Substitutions in a minibinder against Ribonuclease H

Target, bacterial Ribonuclease H: MCNDLYLFTDGSVNPQSKVGYGAFLCLSSLSISLEEAKSRVKLNRFENTSSTKLELQILLLALNEIDSDNCHVIVYTDSQNIIGLPGRRERFEKNDYRSKNGKLIANHELYQEFYRLTDRLKCEFVKVEGHKASGQKDHVDQYFTLVDRATRAALRKGR

Starting binder: SLEEAIRETRADIRMYRRQIADVQRRHGPEGDGKEARDKLDELEFFLEDDQETLAKLLRIRAAQ

A model of the two together, with the target as the first chain:
Amino acid sequence: MCNDLYLFTDGSVNPQSKVGYGAFLCLSSLSISLEEAKSRVKLNRFENTSSTKLELQILLLALNEIDSDNCHVIVYTDSQNIIGLPGRRERFEKNDYRSKNGKLIANHELYQEFYRLTDRLKCEFVKVEGHKASGQKDHVDQYFTLVDRATRAALRKGR
Amino acid sequence: SLEEAIRETRADIRMYRRQIADVQRRHGPEGDGKEARDKLDELEFFLEDDQETLAKLLRIRAAQ
Repeated sequence: MCNDLYLFTDGSVNPQSKVGYGAFLCLSSLSISLEEAKSRVKLNRFENTSSTKLELQILLLALNEIDSDNCHVIVYTDSQNIIGLPGRRERFEKNDYRSKNGKLIANHELYQEFYRLTDRLKCEFVKVEGHKASGQKDHVDQYFTLVDRATRAALRKGR
Repeated sequence: SLEEAIRETRADIRMYRRQIADVQRRHGPEGDGKEARDKLDELEFFLEDDQETLAKLLRIRAAQ
């Protein structure tokens, strides 16, 4: 029985080349050693992207890899834009994803996919602040750091 | 809590105002080129959404 999944996502982009790397780490327990967790980090290269777009792209990629509809997915991210997306649904849908100029909002398809996936999965979003503290918060910061470091290392090597 | 939501919404408004100002500094107040105009449209949508959310939260607080 799949109950909880702990998902960590982050991305790093080179603003000149617009190439970026997103990474995610999906765990069934927060008791996994950092060495084991590091070996489970997955990377993906994206072209023609930006910091905000990349963070959404890697999240959607990770959520699409989850096969079960019964899992509660706890998503850890430092992206305020992602944290705010659940609350924006009403306005997006009321306006048919259009700006006041009548044009479709850039990346509207990614926002639509976000809501489709979060309708299928029971997602909870937790903002990572990067401060350490005792207990569970310290483990979360350590796992997030693995993901963050993986994206930065990939960006330096891959350009 | 209501006060936490207000604080977070105000922080988001500040963030989007800074991002809008950044785009305008680099690409003009209307956004020179399609990419800049599209980015401003998106940011303004988010800002207006947050401003309406803040207004709603403040009305709820005033009714208490």

All structures and effects described here come from computation, and none from experiment.

Would a variant with D to F at position 38, E to M at 42 and F to D at 46 be a stronger or a weaker candidate? On the target, D38 grazes A106, E42 rests on I105 and hydrogen-bonds to Y111, and F46 nestles among R88, F92 and Y111.

Result: Far weaker, by prediction. No reliable binding pose emerges. Putting a charge against aromatic rings may be costly, but the substitutions cannot be judged separately.

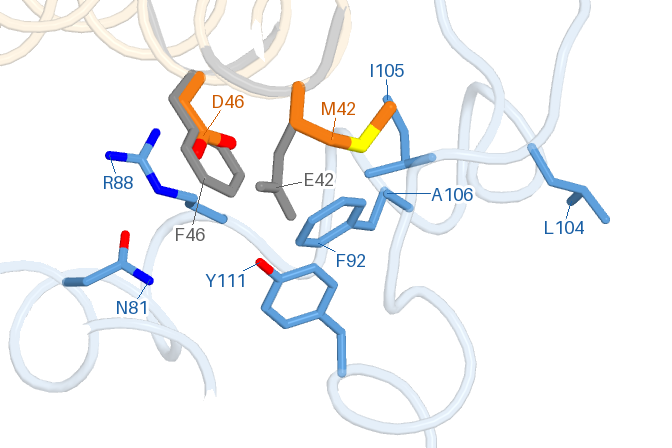
E42M and F46D, laid onto the earlier pose near target R88, F92, I105 and Y111, with old side chains gray, new ones orange and target residues blue. These views use one predicted model apiece and draw its polar contacts as dashes; a bond that most other predictions lack is treated as absent in the text.

What happens to binding when the binder carries M to F at position 15? M15, in the first helix, lies against target Q80.

Result: Predicted binding improves, and this variant becomes the baseline. F15 also meets Q80, perhaps offering a broader, stiffer surface. Binder D12 gains a salt bridge to target R88, while binder K39 and D41 gain hydrogen bonds to T52 and S99, respectively.

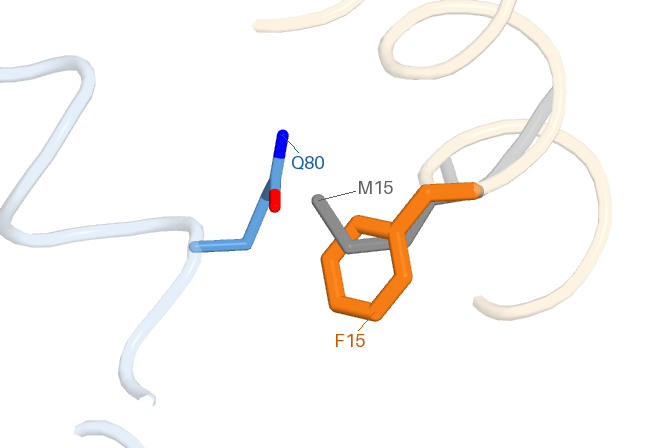
M15F beside target Q80.

Could E to A at position 4, D to G at 22 and L to F at 43 boost affinity? None of the old residues touches the target consistently.

Result: Yes, a boost is predicted, and all three enter the baseline. F43 brushes target T52, and binder D38 settles against target A106, though binder K39 loses its hydrogen bond. These small shifts do not clearly explain the gain.

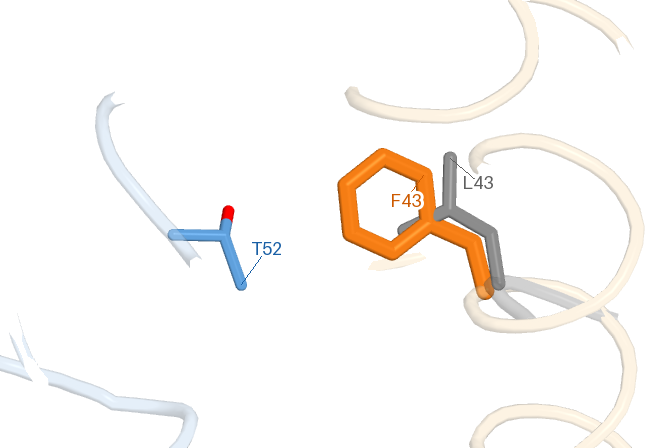
L43F beside target T52.

Would E to M at position 42, D to Y at 49 and E to Q at 52 make a stronger or a weaker candidate? E42 hydrogen-bonds to target Y111, while D49 and E52 form salt bridges with target R88 and R91.

Result: Much weaker, the modelling suggests, with no trustworthy pose. Removing several acids that face a basic surface is a plausible cause.

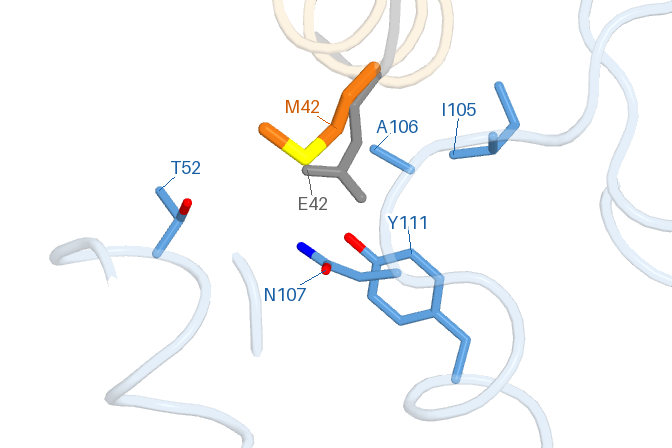
E42M near target I105, A106 and Y111.

What happens with E to L at position 8 and D to L at 12? E8 has no lasting contact, while D12 hydrogen-bonds to target Q80 and pairs with target R88.

Result: Binding is expected to improve, and both leucines join the baseline. L12 lies against target Q80 and G84, L8 skims target Q80 and I83, and binder F45 gains contact with target N95 and S99. The patch around G84 may prefer a nonpolar partner, although neither leucine is tested alone.

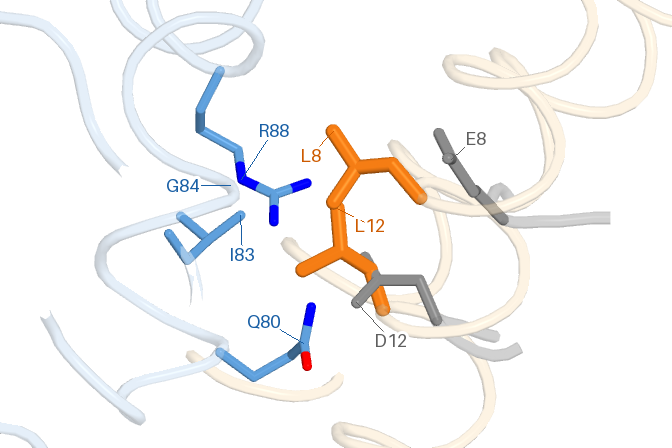
D12L and E8L near target Q80, I83, G84 and R88.

Could L to E at position 8, F to S at 46 and D to A at 50 boost binding? L8 skims target Q80 and I83, F46 sits among target R88, F92 and Y111, and D50 forms a salt bridge with that arginine.

Result: No, predicted binding falls sharply, and no dependable pose remains. Both variants that replace F46 end this way, suggesting that its ring is an anchor, though each includes other substitutions.

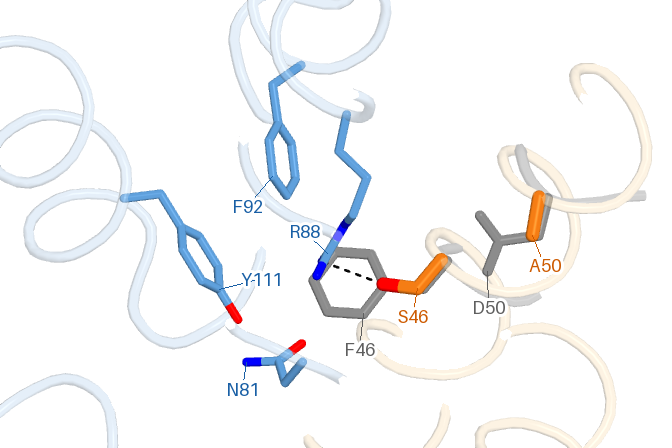
F46S and D50A near target R88, F92 and Y111.

Would E to W at position 52 give a stronger or a weaker candidate? E52, in the second helix, forms a salt bridge with target R91.

Result: Weaker, by prediction. W52 finds no steady partner, and binder F45 loses touch with target N95. The indole apparently offers nothing to replace the charge pair.

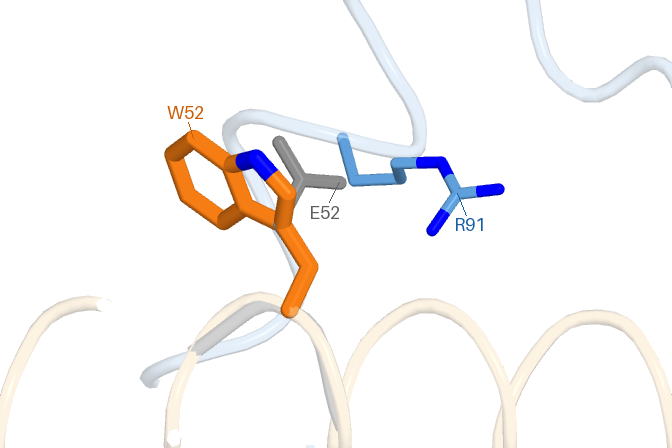
E52W beside target R91.

What happens with L to E at position 12 and E to W at 35? L12 covers target Q80 and G84, and E35 pairs with target K18.

Result: Computed binding deteriorates greatly. E12 forms a salt bridge with target R88, and W35 leans on target K18 and S50. These contacts seem a poor exchange for the leucine's fit and the charge pair with K18.

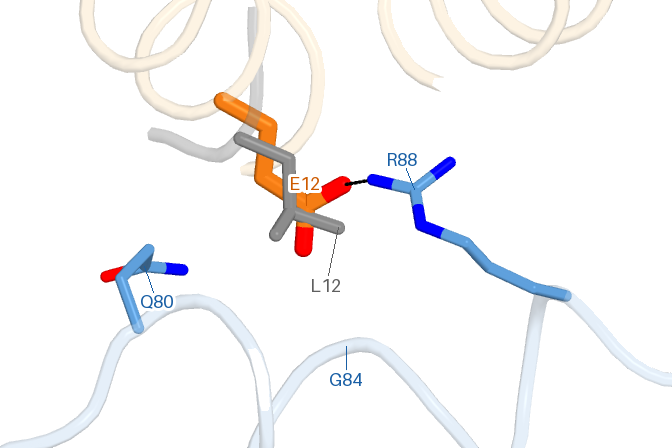
L12E near target Q80, G84 and R88.

Could E to D at position 48 boost affinity? E48 makes salt bridges with target R91 and K100.

Result: No, predicted binding stays about level, and the baseline keeps E48. The shorter D48 only just reaches those residues, so a nearby negative charge may be enough here.

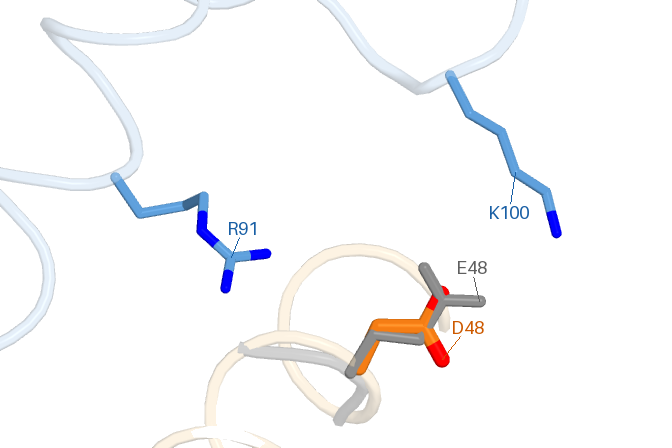
E48D near target R91 and K100.

Would F to M at position 15 make a stronger or a weaker candidate? F15 now rests on target Q80 and N81.

Result: Far weaker, the modelling indicates. M15 touches the same residues, while binder F45 loses contact with target S99. The flat ring probably fits this surface better than a flexible chain does.

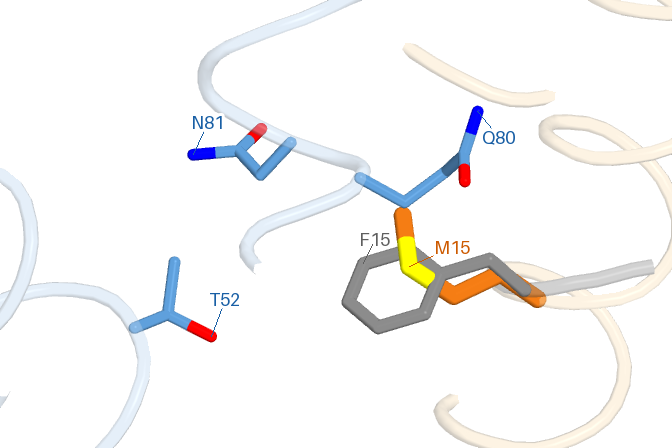
F15M near target T52, Q80 and N81.

What happens when the binder carries A to T at position 11 and D to W at 41? A11 grazes target Q80, and D41 hydrogen-bonds to target S99.

Result: Predicted binding drops steeply. T11 still grazes Q80, while W41 lies against target K103 without the bond to S99. This polar, lysine-rich loop may suit a small acid better.

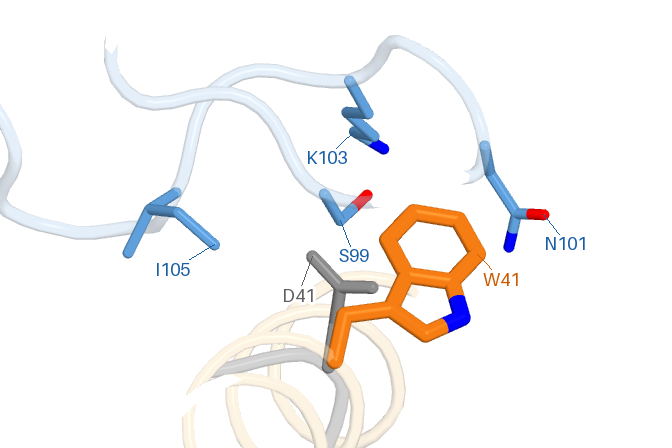
D41W near target S99, N101 and K103.

Could L to F at position 12, G to D at 22 and F to L at 43 boost binding? L12 covers target Q80 and G84, G22 has no steady contact, and F43 brushes target T52.

Result: No, a large loss is predicted. F12 additionally reaches target I83, while D22 and L43 make no lasting contact. The ring may be too bulky, or undoing earlier substitutions may be responsible.

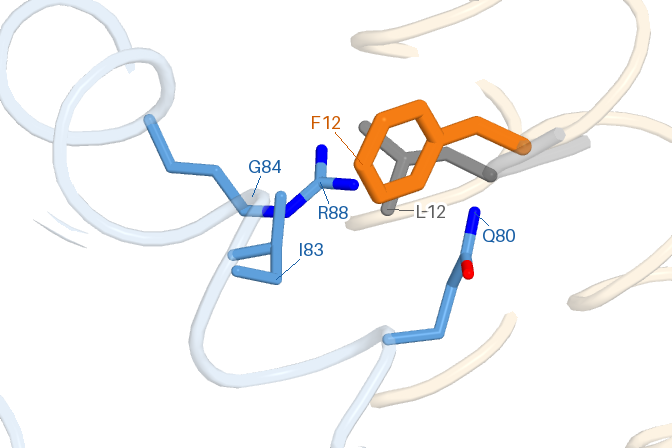
L12F near target Q80, I83 and G84.

Would E to Y at position 35 and D to S at 41 give a stronger or a weaker candidate? E35 pairs with target K18, and D41 bonds to target S99.

Result: Weaker, as computed. Y35 rests on K18 without a salt bridge, and S41 only skims target S99 and I105. Light contact seems unable to replace the acids' polar interactions.

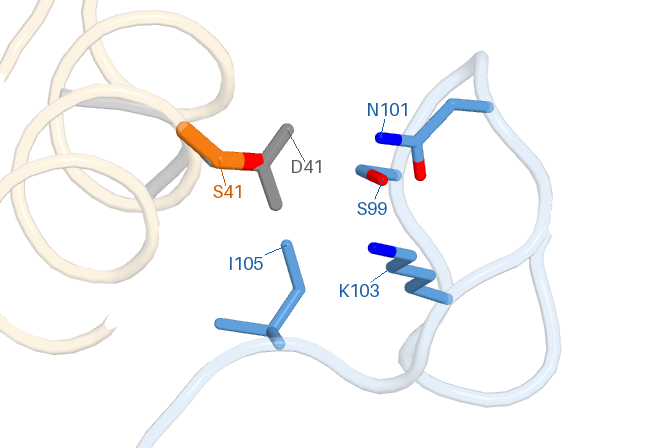
D41S near target S99, K103 and I105.

What happens with A to Y at position 11? A11 makes only faint contact with target Q80.

Result: Binding is expected to deteriorate. Y11 engages Q80 no better, while binder L12 loses target G84 and binder D41 loses its hydrogen bond to target S99. The large ring may nudge the binder out of position.

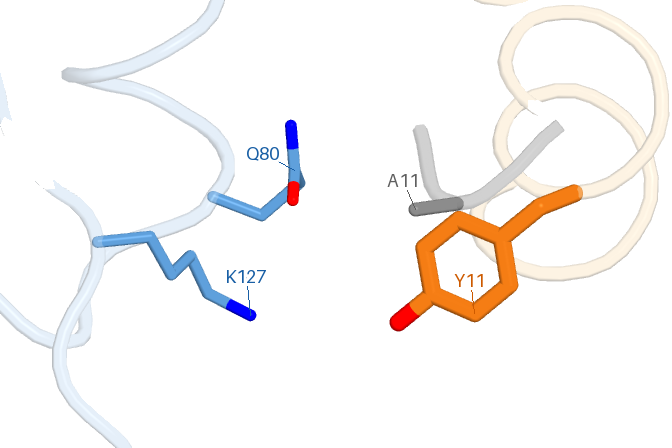
A11Y near target Q80 and K127.

Could F to K at position 43 and F to Y at 45 boost affinity? F43 brushes target T52, and F45 sits among target R91, F92, N95, S99 and I105.

Result: No, modelled binding is much reduced, even though Y45 adds hydrogen bonds to N95 and the backbone of R91. K43 has no steady contact, and binder K34 comes close to the similarly charged target K103. Burying a hydroxyl or adding positive charge could each be costly.

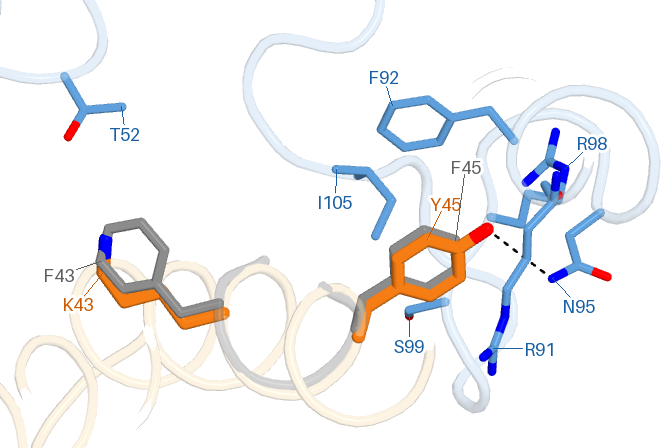
F45Y and F43K near target T52, R91, F92 and N95.

Would F to M at position 15 and D to N at 41 make a stronger or a weaker candidate? F15 lies on target Q80 and N81, and D41 bonds to target S99.

Result: Far weaker, by prediction. Both new residues keep those contacts, and N41 also meets target K103. Since M15 alone brings a large loss, the effect of N41 is unclear.

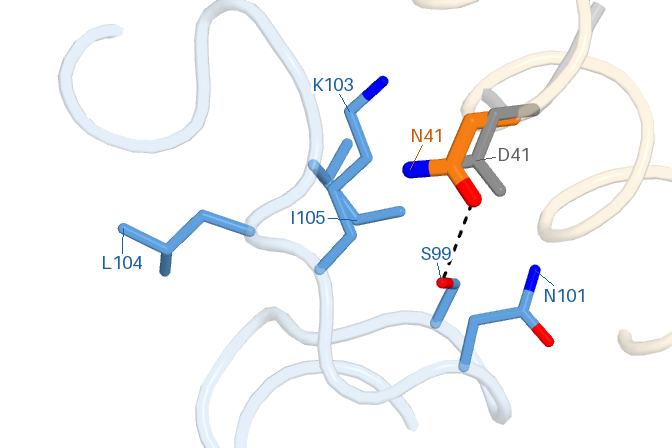
D41N near target S99, N101 and K103.

What happens with L to K at position 12, Y to F at 16 and E to Y at 35? L12 covers target Q80 and G84, Y16 hydrogen-bonds to target N81, and E35 pairs with target K18.

Result: Predicted binding deteriorates severely. K12 sits near the positive target R88, F16 lacks the hydroxyl for bonding to N81, and Y35 only grazes target K18 and S50. Repulsion and lost polar contacts probably add up.

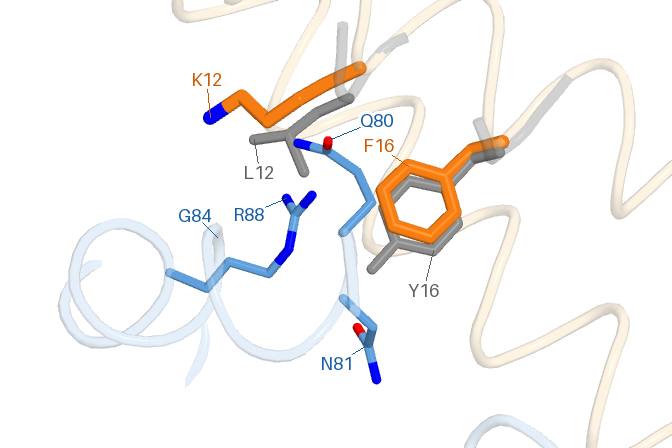
L12K and Y16F near target Q80, N81 and R88.

Could L to Q at position 12, F to S at 43 and E to K at 52 boost binding? L12 covers target Q80 and G84, F43 brushes target T52, and E52 pairs with target R91.

Result: No, a reduction is predicted. Q12 keeps Q80 but loses G84, S43 has no lasting contact, and K52 brings positive charge close to R91. Any of these could contribute.

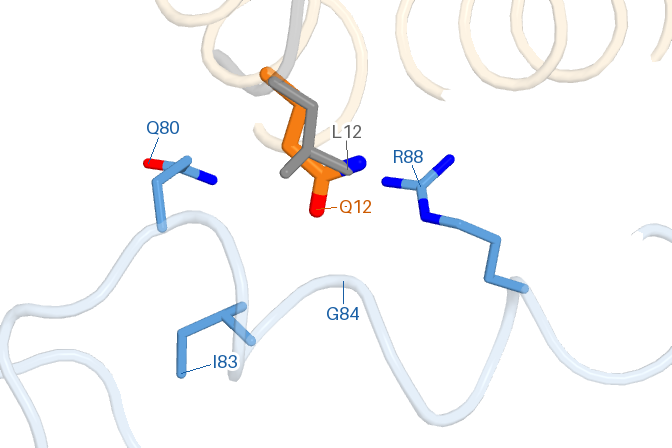
L12Q near target Q80, I83 and G84.

Would A to L at position 11 and E to D at 42 give a stronger or a weaker candidate? A11 grazes target Q80, while E42 lies against target I105 and Y111 and hydrogen-bonds to the latter.

Result: Much weaker, the modelling suggests. L11 still only grazes Q80. D42 keeps I105 but trades Y111 for a bond to the backbone of target A106, and binder D41 loses its bond to target S99. Aspartate may be too short here, though bulk at position 11 could also hurt.

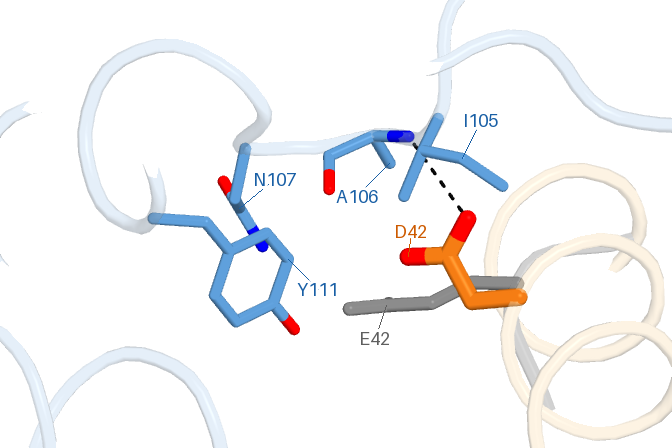
E42D near target I105, A106 and Y111.

The best design overall carries E to A at position 4, E to L at 8, D to L at 12, M to F at 15, D to G at 22 and L to F at 43, and is predicted to bind far better than the starting binder.

Final binder: SLEAAIRLTRALIRFYRRQIAGVQRRHGPEGDGKEARDKLDEFEFFLEDDQETLAKLLRIRAAQ

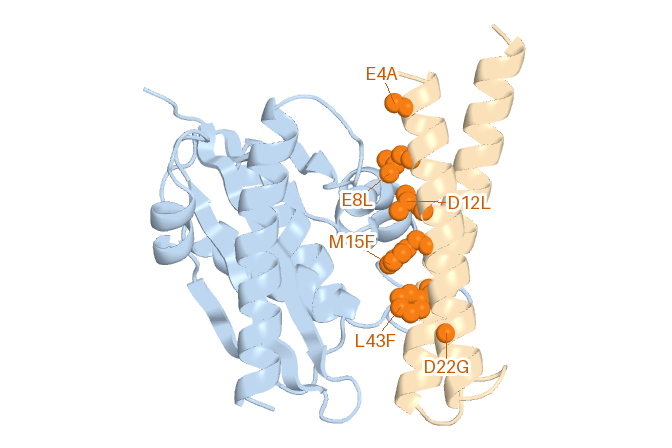
The final complex, with the target pale blue, the binder pale orange and side chains that differ from the start as orange spheres.

The predictions favor a second helix with an aromatic center flanked by acids. Binder F45 and F46 lie around target F92, and E42 is long enough to reach target Y111. Binder D49, D50 and E52 meet target R88 and R91, while binder E35, D38 and D41 engage target K18, K103 and S99, respectively. Position 48 accepts either acid. On the first helix, the predictions favor phenylalanine at 15, the best-isolated gain, along with a medium-sized nonpolar leucine at 12, a hydrogen-bonding tyrosine at 16 and a small residue at 11.

They argue against positive charge near the target's arginines, large aromatics in place of the contacting acids, and polar replacements for F46. Many of these preferences rest on combined substitutions, so they are less certain than those at positions 11, 15, 48 and 52.